# Mutating a nanobody against YaaA

The target is the S4 domain-containing protein YaaA, from the Terrabacteria group.

Target sequence: MQIKIYTGYITLGQLLKFAGLIDTGGQVKEFIAGNSILINGEATEQRGKKIYAGDVVQINKTVFTITR

Starting nanobody, numbered sequentially: QVQLVESGGGLVQAGGSLRLSCAASGFTLDNYIVAWFRRAPGKEREFVAAINRIFGRTYYADSVKGRFTISRDHAKNTVSLQMNSLRPEDTAVYYCAAIEGIPKDIYEPDGYNYWGQGTRVTVSA

All structures and outcomes here come from computation, not measurement.

## Arginine 57 to histidine

Mutating arginine 57 to histidine in the binder's CDR2 loop leaves predicted binding about the same. Arginine hydrogen-bonds to the backbone of target Lys17, whereas histidine rests against target Gly20, perhaps an even trade. The starting design remains the current lead.

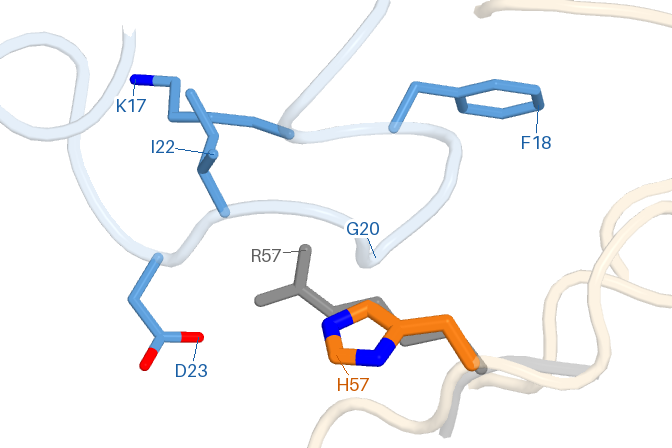
Arginine 57 (gray) to histidine (orange), with target residues including Lys17 and Gly20 in blue. Throughout, dashed lines are the polar contacts of just the one model drawn; the text goes by what most predictions agree on, which may be fewer bonds.

## Isoleucine 33 to threonine, asparagine 52 to phenylalanine, arginine 57 to glycine

This candidate, mutated in CDR1 and CDR2, comes out ahead in the prediction and becomes the current lead. Binder Thr33 touches target Phe18, as isoleucine did. Phe52 gives up asparagine's hydrogen bond to the Phe18 backbone but lies against both Ile3 and Phe18 of the target, a hydrophobic setting suited to a ring. Gly57 replaces arginine's bond to target Lys17 with a backbone-to-backbone bond to Ala19.

Nearby, binder Ile54 shifts from target Phe18 to Ile3, and binder Phe55 exchanges target Met1 and Ile3 for Ile59 and Thr62. This candidate alone cannot show which mutation matters.

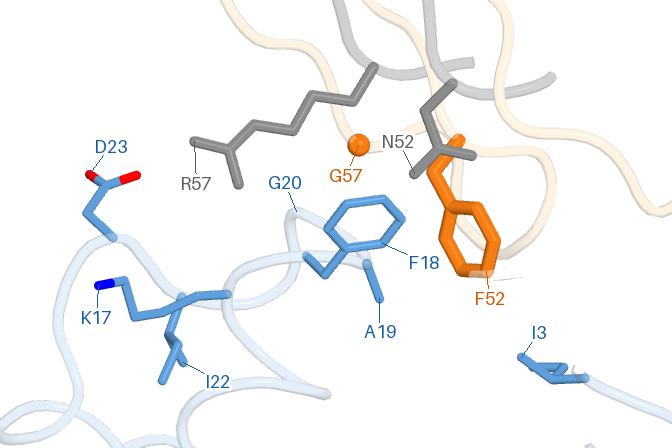
Arginine 57 to glycine and asparagine 52 to phenylalanine, with target Ile3, Lys17, Phe18 and Ala19.

## Phenylalanine 55 to isoleucine

Changing phenylalanine 55 to isoleucine in CDR2 is predicted to impair binding. The ring reaches target Ala19, Leu21, Ile59 and Thr62; isoleucine reaches only Met1 and Ala19. Binder Tyr59 gains contact with target Lys17, but binder Ile54 loses target Met1 and Ile3, and Gly57 loses its backbone bond. The broad ring may help seat the whole loop, and it stays.

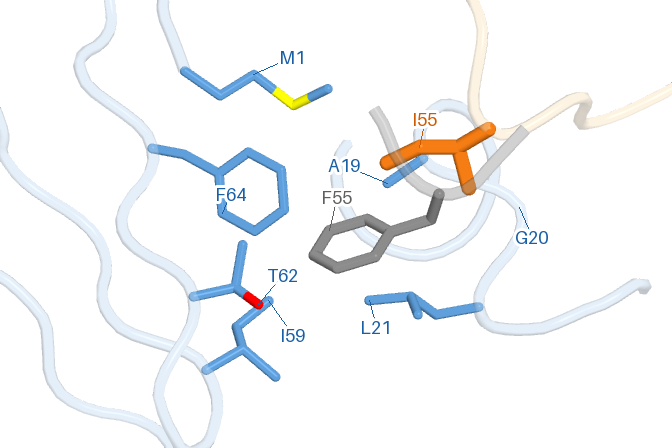
Phenylalanine 55 to isoleucine, with target Met1, Ala19, Leu21, Ile59 and Thr62.

## Glutamate 100 to phenylalanine

The predicted effect of glutamate 100 to phenylalanine, in CDR3, is strongly negative. Glutamate lies against target Lys4 while its backbone hydrogen-bonds to target Tyr6. The mutant cannot be placed reliably, so its contacts are unknown, but a bulky nonpolar ring may suit this spot less than a flexible polar chain. The current lead is unchanged.

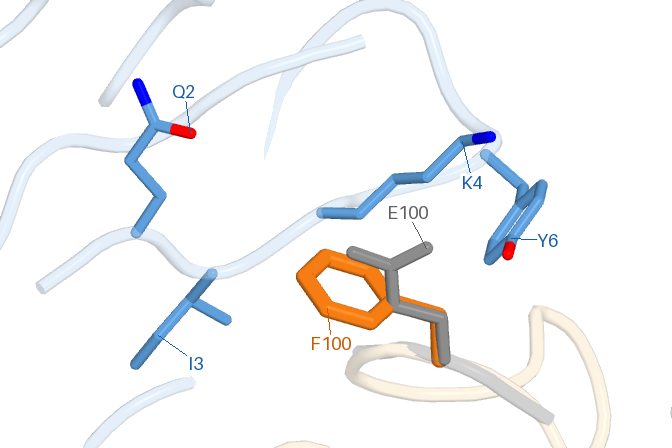
Glutamate 100 to phenylalanine, overlaid on the lead's pose near target Lys4 and Tyr6.

## Isoleucine 99 to arginine

With isoleucine 99 changed to arginine, the candidate falls far behind in the prediction and is dropped. This CDR3 isoleucine sits against target Tyr6. No dependable arrangement emerges for arginine; plausibly, a long charged chain substitutes poorly for compact hydrophobic packing.

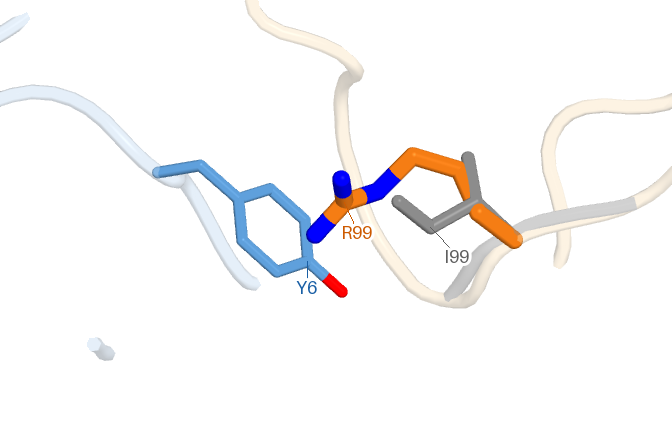
Isoleucine 99 to arginine, overlaid on the lead's pose beside target Tyr6.

## Phenylalanine 55, glycine 57 and asparagine 113 to leucine

The modelled interface deteriorates sharply with these three leucines, and none is kept. In the current lead, Phe55 covers the target patch around Leu21, Gly57 bonds to target Ala19, and CDR3's Asn113 only grazes target Tyr6. Losing the ring or crowding the glycine site could be responsible, but the new complex is too uncertain to tell.

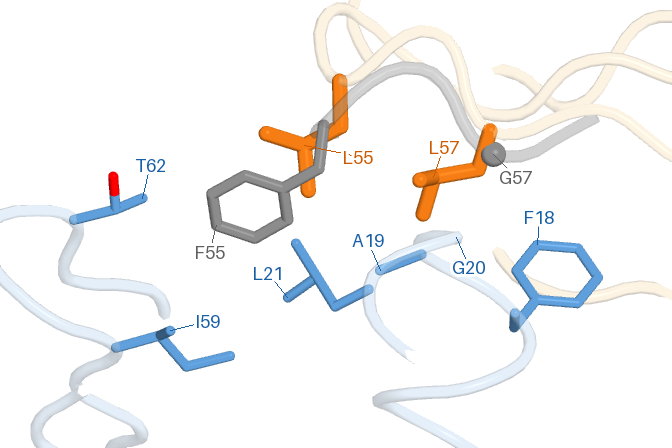
Phenylalanine 55 and glycine 57 to leucine, overlaid on the lead's pose near target Ala19, Leu21 and Thr62.

## Tyrosine 59 and glutamate 100 to isoleucine, isoleucine 106 to phenylalanine

Together these mutations are predicted to impair binding severely, so the current lead stands. Binder Tyr59, in CDR2, hydrogen-bonds to the backbone of target Lys17 and Phe18. Both it and CDR3's Ile106 press against Phe18. Isoleucine has no hydroxyl to offer at 59 and removes the charge beside target Lys4 at 100. Without a trustworthy structure, the cause stays open.

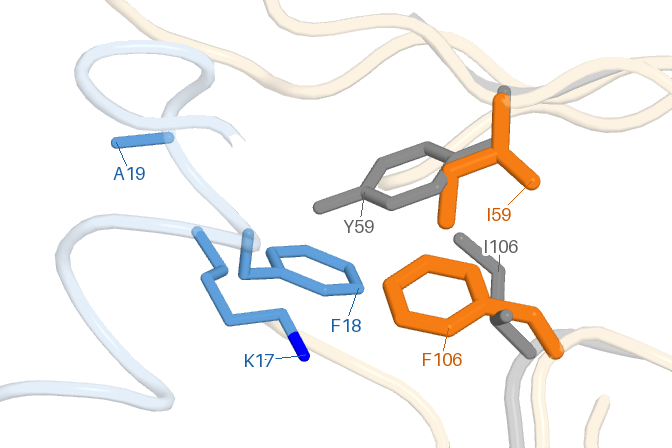
Tyrosine 59 to isoleucine and isoleucine 106 to phenylalanine, overlaid on the lead's pose near target Lys17 and Phe18.

## Phenylalanine 52 to asparagine, glycine 57 to arginine

Restoring these two starting residues is roughly neutral in the prediction, and the current lead is retained. Asn52 and Arg57 regain their bonds to the target backbone at Phe18 and Lys17, and binder Ile54 again touches Phe18. Losses include the Ala19 bond, binder Tyr59's bond to target Lys17, and binder Thr33's contact with Phe18.

This candidate differs from the start only by Thr33, which suggests that threonine accounts for much of the earlier gain. The contacts do not explain why.

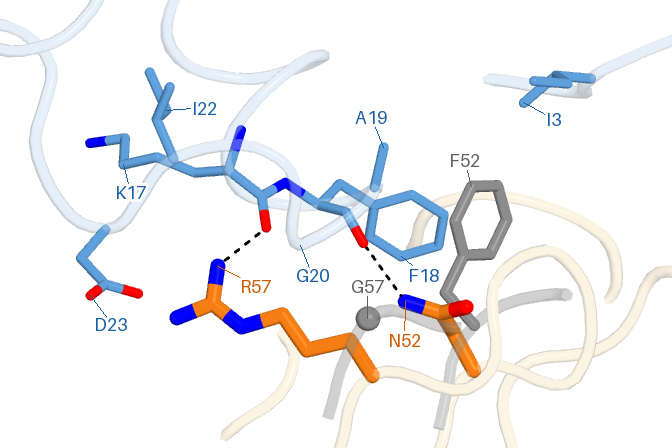
Glycine 57 to arginine and phenylalanine 52 to asparagine, with target Ile3, Lys17, Phe18 and Ala19.

## Isoleucine 54 to proline

Mutating isoleucine 54 to proline is predicted to improve binding, and this candidate becomes the current lead. Isoleucine contacts target Met1 and Ile3, whereas proline merely brushes Met1, and binder Phe55 loses target Ile59. Packing therefore does not explain the gain. Proline restricts backbone motion and may favor a useful CDR2 shape.

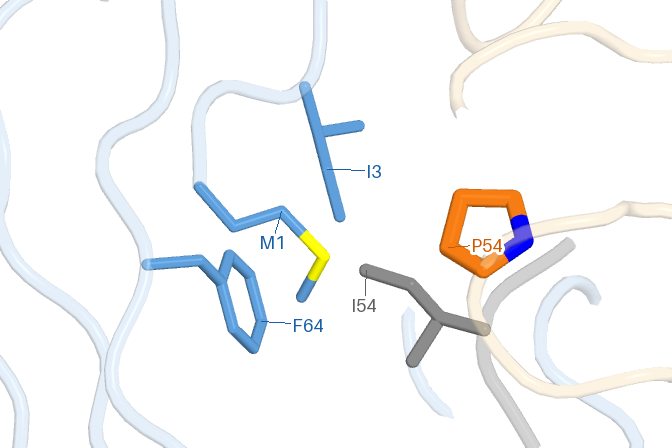
Isoleucine 54 to proline, with target Met1, Ile3 and Phe64.

## Phenylalanine 52 to methionine, isoleucine 99 to valine, glutamate 100 to tryptophan

This combination comes out far behind in the prediction and is discarded. It alters the residues facing target Ile3 and Phe18 (position 52), Tyr6 (99) and Lys4 (100), leaving no reliable complex. Another aromatic at 100 echoes the phenylalanine result, although either companion mutation could contribute.

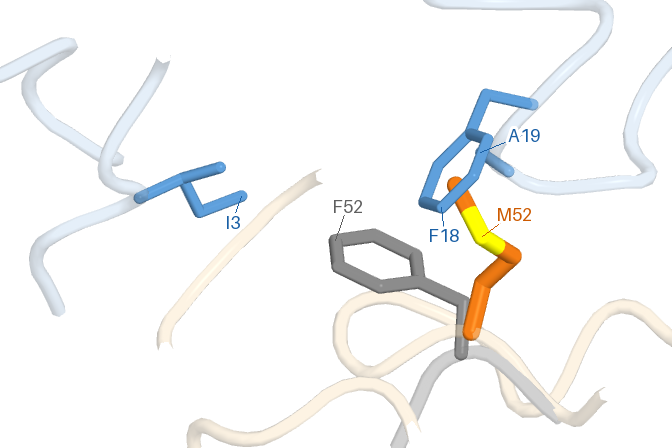
Phenylalanine 52 to methionine, overlaid on the lead's pose near target Ile3, Phe18 and Ala19.

## Proline 54 to glycine, tyrosine 59 to arginine

These CDR2 mutations have a large negative predicted effect, and neither is carried forward. Proline has little contact to lose, but glycine may loosen the loop. Arginine replaces the tyrosine that engages target Lys17 and Phi18's backbone and lies against that phenylalanine. The mutant's placement is uncertain, and either change could be costly.

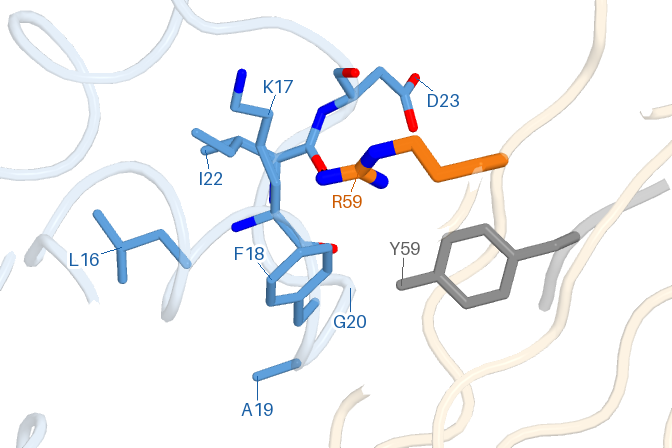
Tyrosine 59 to arginine, with target Lys17, Phe18 and their neighbors.

## Threonine 33 to isoleucine, proline 103 to leucine

With this pair the modelled interface deteriorates greatly, so the current lead holds. Both original residues touch target Phe18, and their replacements cannot be located with confidence. Because the starting design accommodates Ile33, suspicion falls on losing the CDR3 proline, though that mutation is not tested alone.

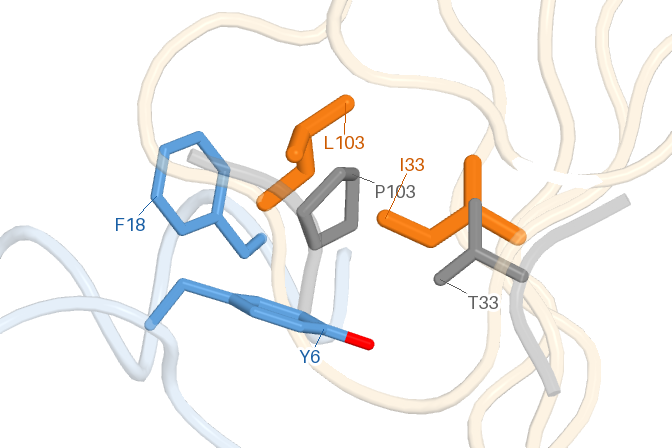
Proline 103 to leucine and threonine 33 to isoleucine, with target Tyr6 and Phe18.

## Tyrosine 107 to arginine

Changing tyrosine 107 to arginine makes little difference to predicted binding. Neither residue at this CDR3 position keeps a consistent contact with the target, which probably explains the tolerance. Tyrosine stays.

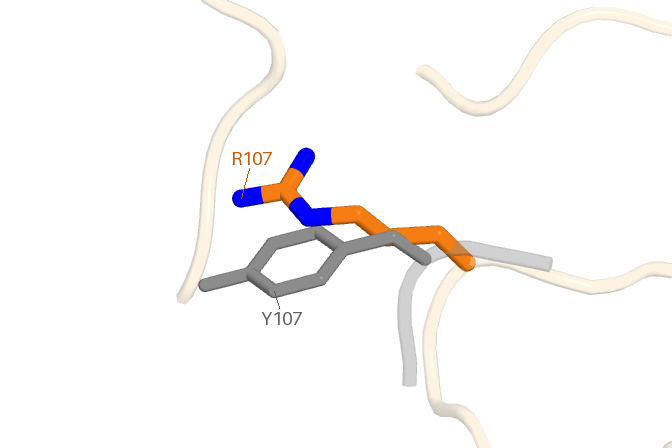
Tyrosine 107 to arginine, with no target residue near enough to draw.

## Phenylalanine 55 to arginine, tyrosine 59 to leucine, isoleucine 102 to glutamine

The prediction puts this candidate far behind, and it is set aside. In the current lead, CDR3's Ile102 nestles among target Ile3, Ile5, Ile10 and Phe18 and pairs its backbone with that of target Lys4. Binder Phe55 meets target Ala19, Thr62 and Phe64. Polar replacements probably suit these largely hydrophobic sites poorly, and leucine lacks Tyr59's hydroxyl, but no credible structure separates these explanations.

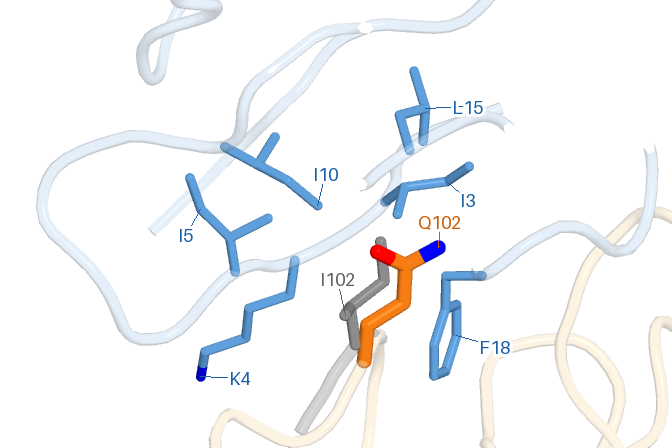
Isoleucine 102 to glutamine, overlaid on the lead's pose among target Ile3, Ile5, Ile10 and Phe18.

## Arginine 53 to methionine, glutamate 100 to glutamine

With this pair the modelled interface improves greatly, making it the current lead. Neither residue at CDR2 position 53 makes lasting target contact. Gln100 keeps glutamate's contacts and adds hydrogen bonds to the backbone of target Gln2 and Lys4. Its amide can donate hydrogen bonds to backbone carbonyls, which a carboxylate cannot.

Binder Asn31 also gains packing against target Met1, and binder Pro54 against Met1 and Ile3. Glutamine offers the clearer explanation, but Met53 may help indirectly.

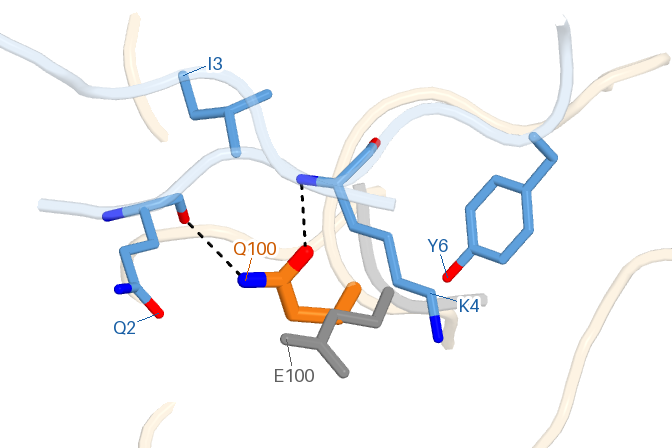
Glutamate 100 to glutamine, with target Gln2, Ile3, Lys4 and Tyr6.

## Proline 54 to isoleucine, glutamine 100 to glutamate

These two reversions are predicted to impair binding and are not kept. Ile54 touches target Met1 and Ile3 as proline does, but Glu100 loses the bonds to the backbone of target Gln2 and Lys4. Binder Asn31 lets go of target Met1 and Gln2, and binder Phe55 of target Leu21. This fits a role for the amide, without separating it from the proline.

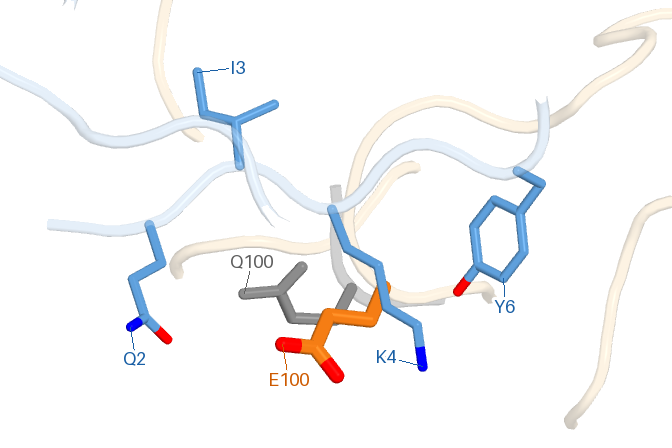
Glutamine 100 to glutamate, with target Gln2, Ile3, Lys4 and Tyr6.

## The resulting design and what YaaA wants

The best design overall is the candidate that introduces Met53 and Gln100, on top of Thr33, Phe52, Pro54 and Gly57. It comes out far ahead of the start in the prediction, with a confidently modelled interface.

Final sequence: QVQLVESGGGLVQAGGSLRLSCAASGFTLDNYTVAWFRRAPGKEREFVAAIFMPFGGTYYADSVKGRFTISRDHAKNTVSLQMNSLRPEDTAVYYCAAIQGIPKDIYEPDGYNYWGQGTRVTVSA

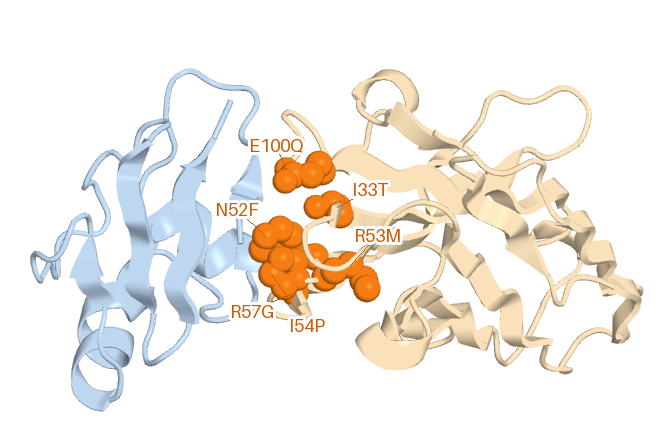
The final complex, with the target pale blue, the binder pale orange and side chains that differ from the start as orange spheres.

The predictions favor hydrophobic cover for target Phe18, supplied by binder Phe52, Tyr59, Ile102, Pro103 and Ile106, with Ile102 also reaching the target's cluster of isoleucines. They favor an aromatic ring at binder position 55, isoleucine at 99 against target Tyr6, proline at 54 and probably threonine at 33.

The favored hydrogen bonds go mostly to the target's backbone: binder Gly57 and Tyr59 engage the stretch from Lys17 to Ala19, while binder Asn31, Gln100 and Ile102 engage the strand from Gln2 to Lys4. A neutral amide appears best suited to position 100. There is latitude at 107, and asparagine 52 with arginine 57 is a comparable pairing.

The predictions argue against phenylalanine at 100, arginine at 99 and isoleucine at 55. Less certainly, since the evidence comes from combined mutations, they also discourage replacing Tyr59 or Pro103, or making position 102 polar.